Researcher: The target is an isochorismatase-like domain-containing protein from Rhodanobacteraceae.

Target sequence: MPAPKLRRGDVLLIIDMINTFAFEDGAALAEHANGIGEAVHALRTQCHRQKLPVVYVNDNFGQWRQGFEELLRKVARPGCRGRHLAARLRPTRQDLFVLKPRHSVFYQTPLPTLLDALEAKRLILTGIAADSCVLSSATEAHVRGYALWVPGNAVASLTPQRTSRALAYIRESLGGETADA

Starting minibinder sequence: SREALWEDIQRAQPDIEIQLLSVAQAVVFNPRLTTEEALRKIQSYDVFSPEQKAKVREVFARYL

In silico complex, binder last:
Amino acid sequence: MPAPKLRRGDVLLIIDMINTFAFEDGAALAEHANGIGEAVHALRTQCHRQKLPVVYVNDNFGQWRQGFEELLRKVARPGCRGRHLAARLRPTRQDLFVLKPRHSVFYQTPLPTLLDALEAKRLILTGIAADSCVLSSATEAHVRGYALWVPGNAVASLTPQRTSRALAYIRESLGGETADA
Amino acid sequence: SREALWEDIQRAQPDIEIQLLSVAQAVVFNPRLTTEEALRKIQSYDVFSPEQKAKVREVFARYL
Repeated sequence: MPAPKLRRGDVLLIIDMINTFAFEDGAALAEHANGIGEAVHALRTQCHRQKLPVVYVNDNFGQWRQGFEELLRKVARPGCRGRHLAARLRPTRQDLFVLKPRHSVFYQTPLPTLLDALEAKRLILTGIAADSCVLSSATEAHVRGYALWVPGNAVASLTPQRTSRALAYIRESLGGETADA
Repeated sequence: SREALWEDIQRAQPDIEIQLLSVAQAVVFNPRLTTEEALRKIQSYDVFSPEQKAKVREVFARYL
């Protein structure tokens, strides 16, 4: 199954990967998030090479008065469960970011305006959790008319079964491409 | 340069406005827009307050 080729109008979303995992079940989620980190990083590298936009979309963990750099500092502290993943995926100067208050990347965020400015046609959704933030965002992106690619090796959840169910829904109900990156 | 313009925008819109900076960044670095077209694009977006739009116009004036 060949991966789709990157093209003009593609926008990569990296969802909730800059994360402390300081919540119930955080350790389990962090383990699976670490497992997709290399695929997400490689895809970002490919997007950078082709001058395609990369947008980090992160829950601000109730700290919406704080900027993304404060989140990065918090996650970088010794002992933080998400420290190594965040270091691997540390945003570059050209990468964009949006903080979100809820699950969907669109809910009460400037993402719709940002995607218009980027002339987005297809969203490439990566990150966590496949059956929560990623799924909610995929559903809304579909309603808004974006084409979808959700690489199966670039999303994770608490269990592989949760990831598989979310991917099946995205493929079968949303018409999304789910081939691995 | 677009990098200089972008740095000046960042200085003008620090704090709570960081999410809106991504919108401005996307417009400023769009290679298909002239500087004047980029300004008009930013001015067209309702996510920016009238005060923020005025500040963006002030910054852009040095580059038009």

Modeller: Every structure and binding outcome here is computed, not measured.

Researcher: If p.Ile18Tyr + p.Gln25Asn + p.Asn30Leu were the only differences from the starting binder, would binding remain the same?

Modeller: No, it is predicted to decrease sharply. On the binder's second helix, Tyr18 keeps isoleucine's contact with target Gly67 and adds Phe97. The shorter Asn25 still rests against target Leu96 but loses glutamine's hydrogen bond to the Arg93 backbone. Loop position 30 only grazes the target before and after. The lost bond may matter, but the substitutions can't be judged separately. The starting design remains the running best.

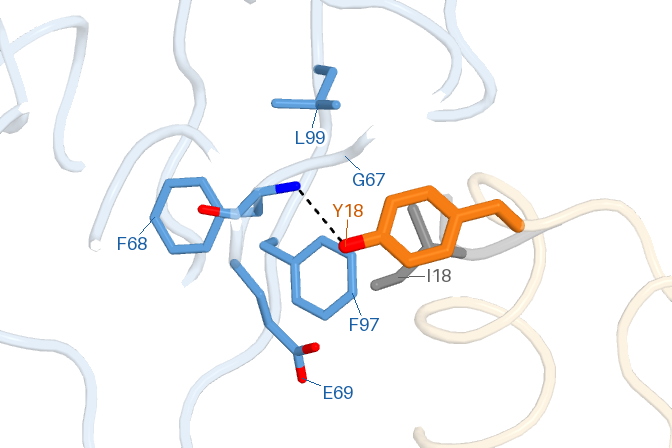
Binder p.Ile18Tyr near target Gly67, Phe68 and Phe97, with the old side chain gray, the new one orange and target residues blue. Dashes in these pictures mark polar contacts in a single prediction; the text follows the consensus of the predictions, so the two can differ.

Researcher: Predict the consequence of p.Ala26Ile for target engagement.

Modeller: Probably weaker engagement. Ala26, on the second helix, sits against target Leu118. Isoleucine also reaches Ala117, but binder Ser22, a turn away, loses its contacts with target Leu96 and Leu114 and its hydrogen bond to the Phe97 backbone. The branched side chain may wedge the helix away from the target. Alanine stays.

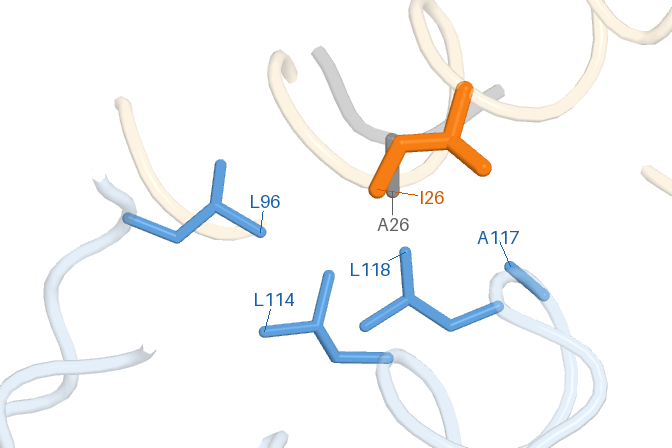
Binder p.Ala26Ile beside target Leu96, Leu114, Ala117 and Leu118.

Researcher: Tell me whether p.Ile18Asp + p.Ser22Ala + p.Tyr45Leu affects how the binder binds the target.

Modeller: It seems to: predicted binding weakens greatly, and no reliable complex emerges. Aspartate puts a charge where Ile18 meets target Gly67. Alanine lacks the hydroxyl of Ser22, which bonds to the target's Phe97 backbone. In a binder loop, leucine cannot reproduce Tyr45's hydrogen bonds to target Asp116 and the Ala117 backbone. Any of these could contribute, and none is kept.

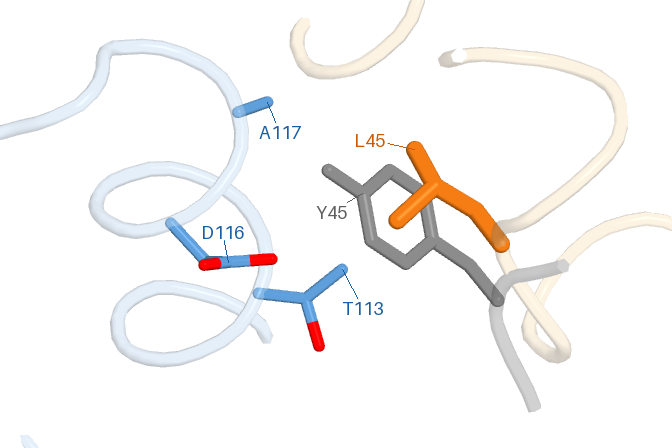
Binder p.Tyr45Leu with target Thr113, Asp116 and Ala117.

Researcher: Does p.Ile18Asp + p.Arg32Glu + p.Tyr45Ala give the target a stronger partner than the running best?

Modeller: No, a far weaker one is predicted, again with no dependable placement. Binder loop residue Arg32 forms a salt bridge with target Glu119, though it also lies near the positive Arg8. Glutamate could suit Arg8 but would repel Glu119. Meanwhile, Ala45 removes the ring lying on target Thr113 and Ala117, and Asp18 again replaces a hydrophobic contact with a charge. The cause can't be singled out, and the set is dropped.

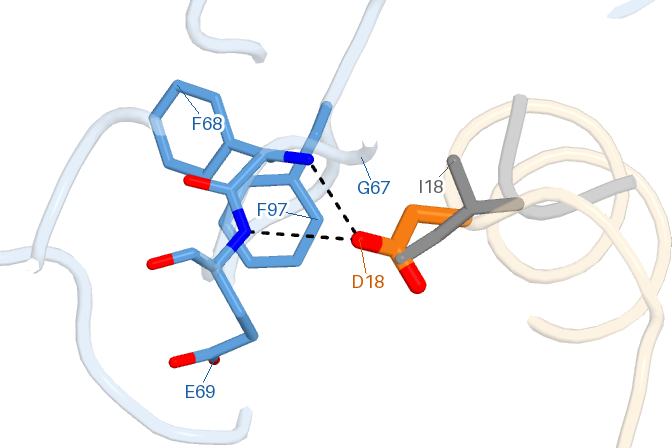
Binder p.Ile18Asp near target Gly67, Phe68, Glu69 and Phe97.

Researcher: What is the net effect on binding when the running best is altered to give the p.Lys41Glu variant?

Modeller: A large predicted loss, with no convincing bound arrangement. Lys41, on the binder's third helix, forms a salt bridge with target Asp116. Glutamate would turn that attraction into repulsion. Since this substitution comes alone, it suggests that the charge facing Asp116 matters considerably. Lysine stays.

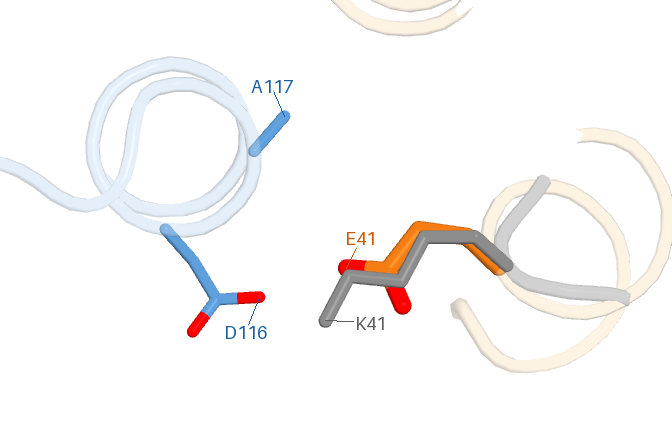
Binder p.Lys41Glu, laid onto the earlier design's pose, beside target Asp116 and Ala117.

Researcher: If p.Gln19Asn were the only difference from the running best, would binding remain the same?

Modeller: No, it is predicted to increase. Gln19, on the second helix, hydrogen-bonds to the backbone of target Leu99 and touches Leu99 and Pro110. Asparagine preserves all of that and adds Val98. The same amide on a shorter, less flexible side chain may fit more snugly against this target strand. Asn19 joins the running best.

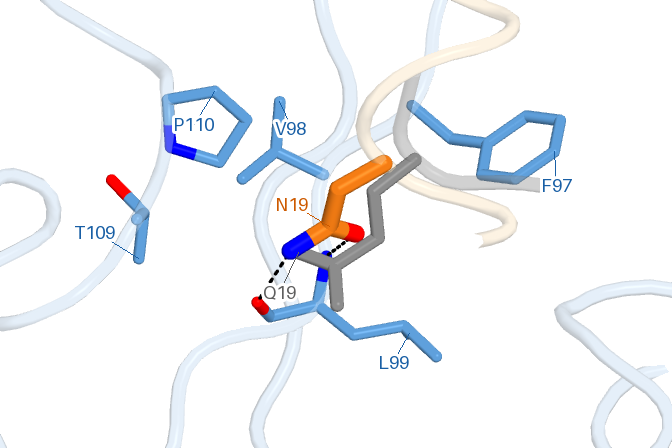
Binder p.Gln19Asn among target Phe97, Val98, Leu99 and Pro110.

Researcher: Predict the consequence of p.Leu33Arg for target engagement.

Modeller: Probably stronger engagement. Leu33, in a binder loop, has no lasting contact with the target, whereas arginine hydrogen-bonds to the backbone of target Ala117. Its long, positive side chain plausibly suits a carbonyl near the end of a helix, with acidic residues close by. Elsewhere, binder Asn30 gains a hydrogen bond to Glu119 and binder Val23 reaches Pro110, although Asn19 loses its packing against Leu99. Arg33 is carried forward.

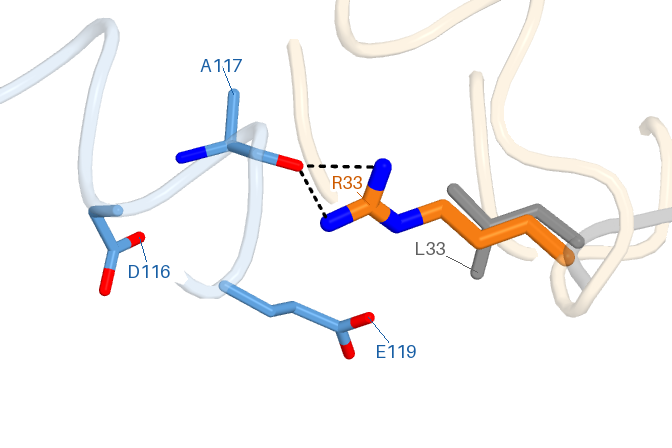
Binder p.Leu33Arg near target Asp116, Ala117 and Glu119.

Researcher: Tell me whether p.Leu20Val + p.Ala26Met + p.Val47Tyr affects binding.

Modeller: It seems to: predicted binding weakens severely, leaving no trustworthy complex to inspect. In the running best, binder Leu20 touches target Pro110, Ala26 touches Leu118, and loop residue Val47 touches Thr113. The variant shortens the first side chain and enlarges the other two. Crowding at position 26 would fit the isoleucine result, but is not isolated here. None is retained.

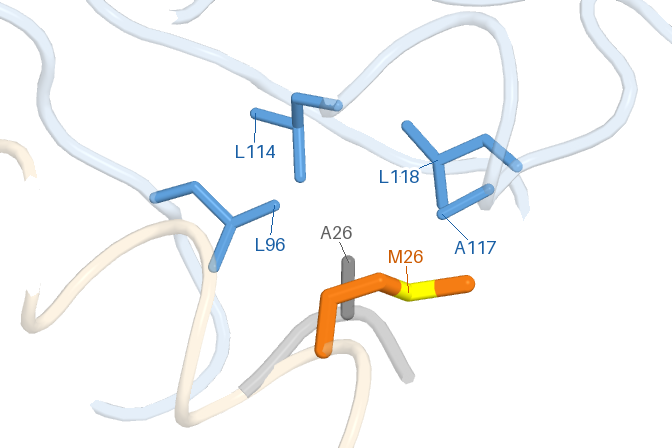
Binder p.Ala26Met with target Leu96, Leu114, Ala117 and Leu118.

Researcher: Does p.Ala26Gly give the target a stronger partner than the running best?

Modeller: No, a much weaker one is expected, and the binder has no reliable docking position. Glycine removes the methyl group that meets target Leu118, and its flexibility tends to destabilize helices. Either effect could contribute. Smaller is therefore no remedy at this position: alanine seems to fill a tight space while supporting the helix, and it stays.

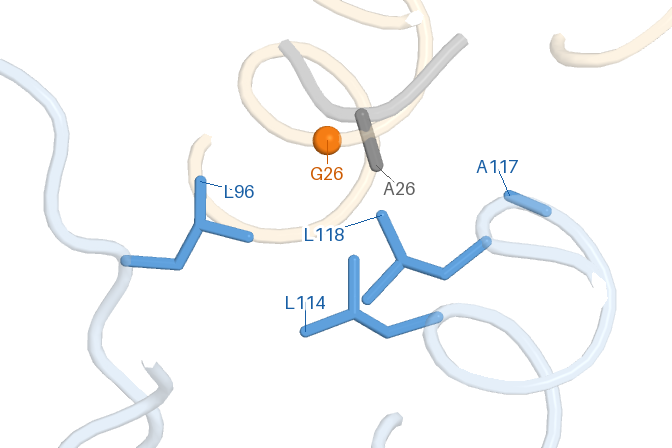
Binder p.Ala26Gly facing target Leu96, Leu114, Ala117 and Leu118.

Researcher: What is the net effect on binding of p.Ala26Tyr + p.Arg33Leu + p.Lys41Ala?

Modeller: A large net loss is predicted, without a credible bound structure. Tyrosine puts a bulky ring where alanine meets target Leu118. Leu33 gives up the side chain that bonds to the target's Ala117 backbone, and Ala41 cannot form the salt bridge with Asp116. Each position has proved sensitive alone, but their shares here are unknown. The running best is unchanged.

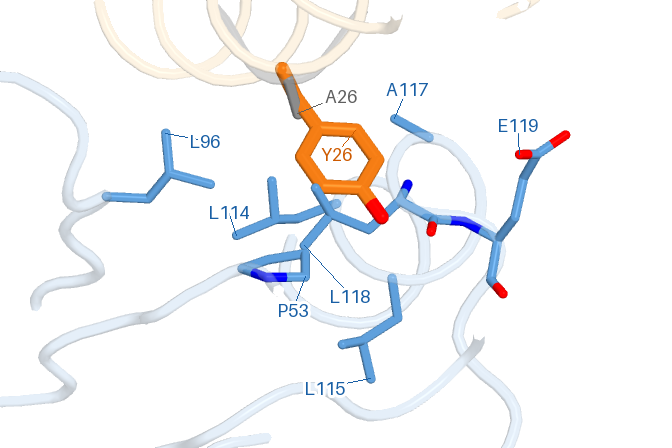
Binder p.Ala26Tyr, laid onto the earlier design's pose, among target Leu96, Leu114, Ala117 and Leu118.

Researcher: If p.Ala24Leu + p.Gln25Lys + p.Glu58Ala were the only differences from the running best, would binding remain the same?

Modeller: No, it is predicted to increase, though the contacts don't explain why. Lys25 does what glutamine did, bonding to the target's Arg93 backbone and lying against Leu96. Position 24 on the second helix and position 58 on the fourth make no sustained target contact either way. The more positive charge or a change within the binder might help, but no single substitution can take credit. All three are carried forward.

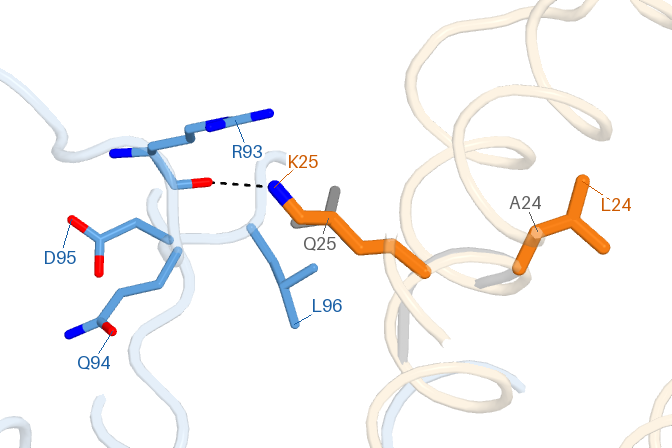
Binder p.Gln25Lys and p.Ala24Leu with target Arg93, Gln94, Asp95 and Leu96.

Researcher: Predict the consequence of p.Ser22Arg for target engagement.

Modeller: Probably far weaker engagement. Ser22 nestles against target Leu96 and Leu114 while bonding to the Phe97 backbone. Arginine still makes that bond and touches Phe97, but leaves both leucines. Binder Ile18 also loses Leu99, and Asn19 loses Val98 and its hydrogen bond to Leu99, with only Val27 gaining a contact, at target Ala117. Arginine seems too large for the space and may displace the helix. Serine stays.

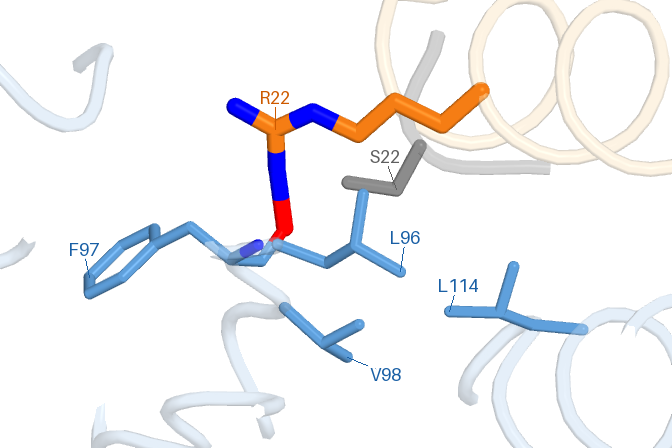
Binder p.Ser22Arg beside target Leu96, Phe97, Val98 and Leu114.

Researcher: Tell me whether p.Ile18Val affects how the binder binds the target.

Modeller: It doesn't appear to: predicted binding is about the same. In the current running best, Ile18 rests against target Phe68, Phe97 and Leu99. Valine, similarly branched and hydrophobic but a carbon shorter, loses only Phe68. That contact seems dispensable when the strand contacts survive. With no clear gain, isoleucine stays.

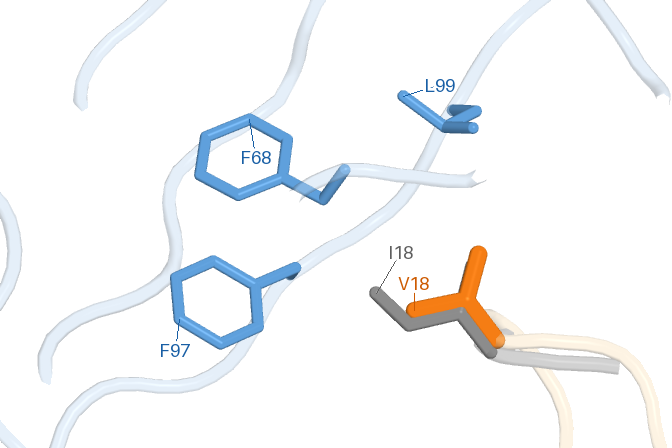
Binder p.Ile18Val against target Phe68, Phe97 and Leu99.

Researcher: Does p.Val23Ala give the target a stronger partner than the running best?

Modeller: No, a weaker one is predicted. Val23, on the second helix, sits against Thr113 and Leu114 of a target helix. Alanine only brushes those residues and Ala117. The missing methyl groups probably leave a gap between the helices, reducing hydrophobic burial. Valine is retained.

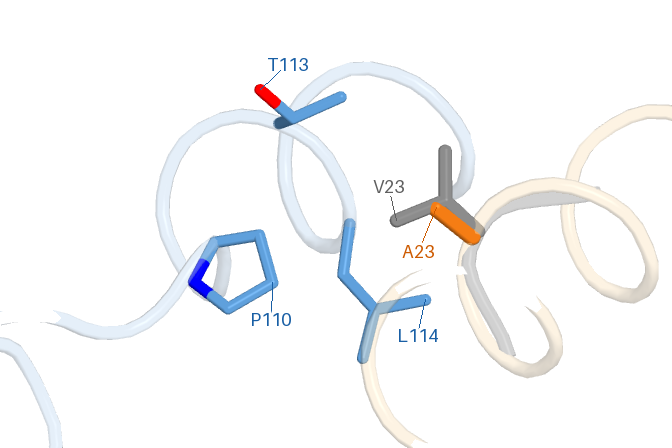
Binder p.Val23Ala near target Pro110, Thr113 and Leu114.

Researcher: What is the net effect on binding when the running best becomes the p.Tyr45Thr variant?

Modeller: A predicted net loss. Tyr45 lies across target Thr113, Asp116 and Ala117, hydrogen-bonding to Asp116 and the Ala117 backbone. Threonine also has a hydroxyl, but scarcely reaches even Thr113, and binder Val23 loses that residue too. New contacts from binder Asn30 to the Ala117 backbone and Arg32 to target Arg8 don't compensate. Tyrosine's reach and broad ring both seem useful, so it stays.

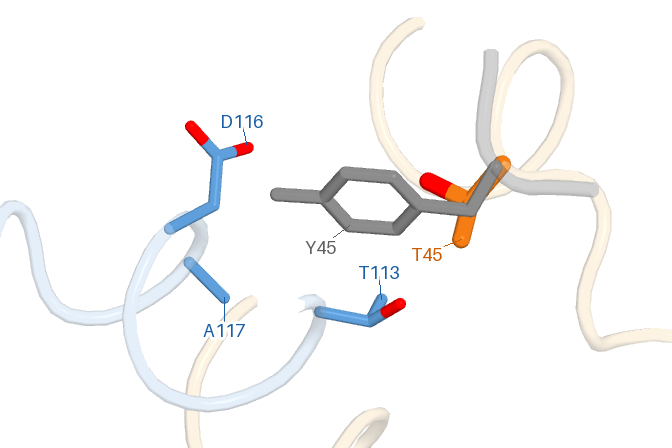
Binder p.Tyr45Thr facing target Thr113, Asp116 and Ala117.

Researcher: If p.Ala26Ile were the only difference from the running best as it now stands, would binding remain the same?

Modeller: No, it is predicted to decrease sharply. Isoleucine adds target Leu114 and Ala117 to alanine's contact with Leu118, and binder Arg33 gains a salt bridge with Glu119. However, binder Ile18 loses Phe97 and Leu99, and Asn19 loses its hydrogen bond to Leu99. As before, extra bulk here appears to pry the helix off the target strand, outweighing the local gains. Alanine remains.

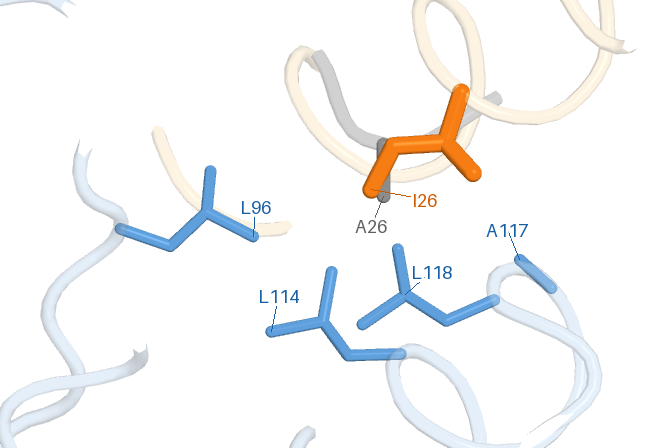
Binder p.Ala26Ile among target Leu96, Leu114, Ala117 and Leu118.

Researcher: Predict the consequence of p.Ile18Val + p.Arg32Ala + p.Tyr45Lys for target engagement.

Modeller: Probably much weaker engagement. Val18 again loses target Phe68, and Ala32 gives up both the Glu119 salt bridge and the unfavorable proximity to Arg8. Lys45 touches target Thr113 and forms a salt bridge with Asp116, but loses tyrosine's packing and hydrogen bond at Ala117. Since Val18 alone makes little difference, positions 32 and 45 are the likelier causes. The set is not kept.

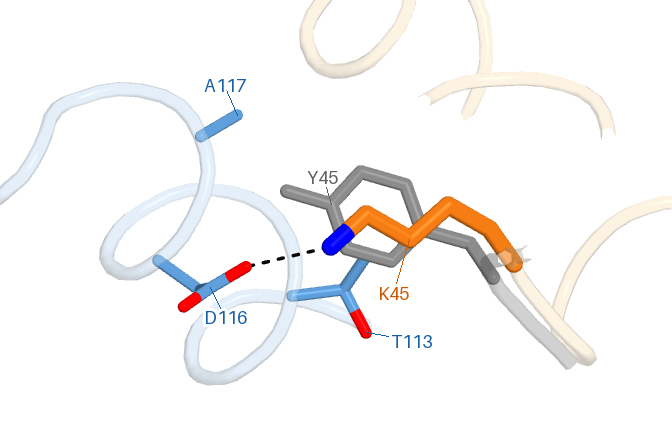
Binder p.Tyr45Lys with target Thr113, Asp116 and Ala117.

Researcher: Which design is best overall?

Modeller: The one carrying p.Gln19Asn + p.Ala24Leu + p.Gln25Lys + p.Leu33Arg + p.Glu58Ala. It is predicted to bind far better than the starting design, with a confidently modelled interface.

Its sequence is: SREALWEDIQRAQPDIEINLLSVLKAVVFNPRRTTEEALRKIQSYDVFSPEQKAKVRAVFARYL

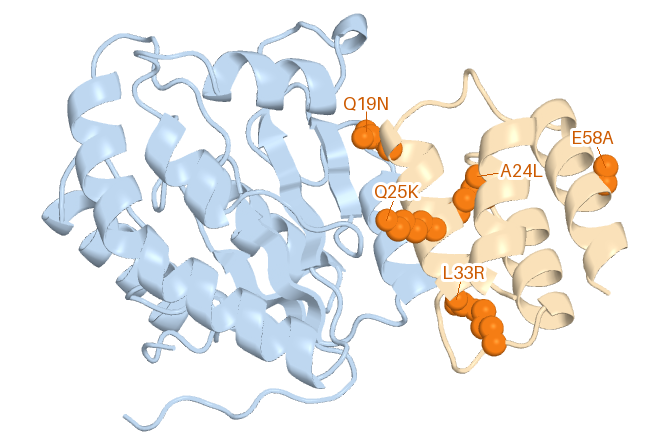
The whole final complex, with the target pale blue, the binder pale orange and side chains that differ from the start as orange spheres.

Researcher: What does this target want from a binder?

Modeller: The predictions favor a helix fitted closely against the target's Leu96 to Leu99 strand and its Pro110 to Leu118 helix. Along the strand, they favor isoleucine or valine at binder position 18, a short amide at 19, a small serine at 22, and a side chain at 25 long enough to bond to the Arg93 backbone. Against the target helix, they favor valine at 23 and alanine at 26, with Leu20 and Val47 adding hydrophobic contacts.

Around target Asp116, Ala117 and Glu119, they favor positive charges and hydrogen-bond donors: binder Lys41, Arg33 and Tyr45, supported by Asn30 and Arg32, whose individual value is less certain.

They disfavor bulk at 22 or 26, glycine at 26, trimming 23 or 45, and a negative charge opposite Asp116. Added contacts do not seem to pay when they cost the binder its fit along the target strand.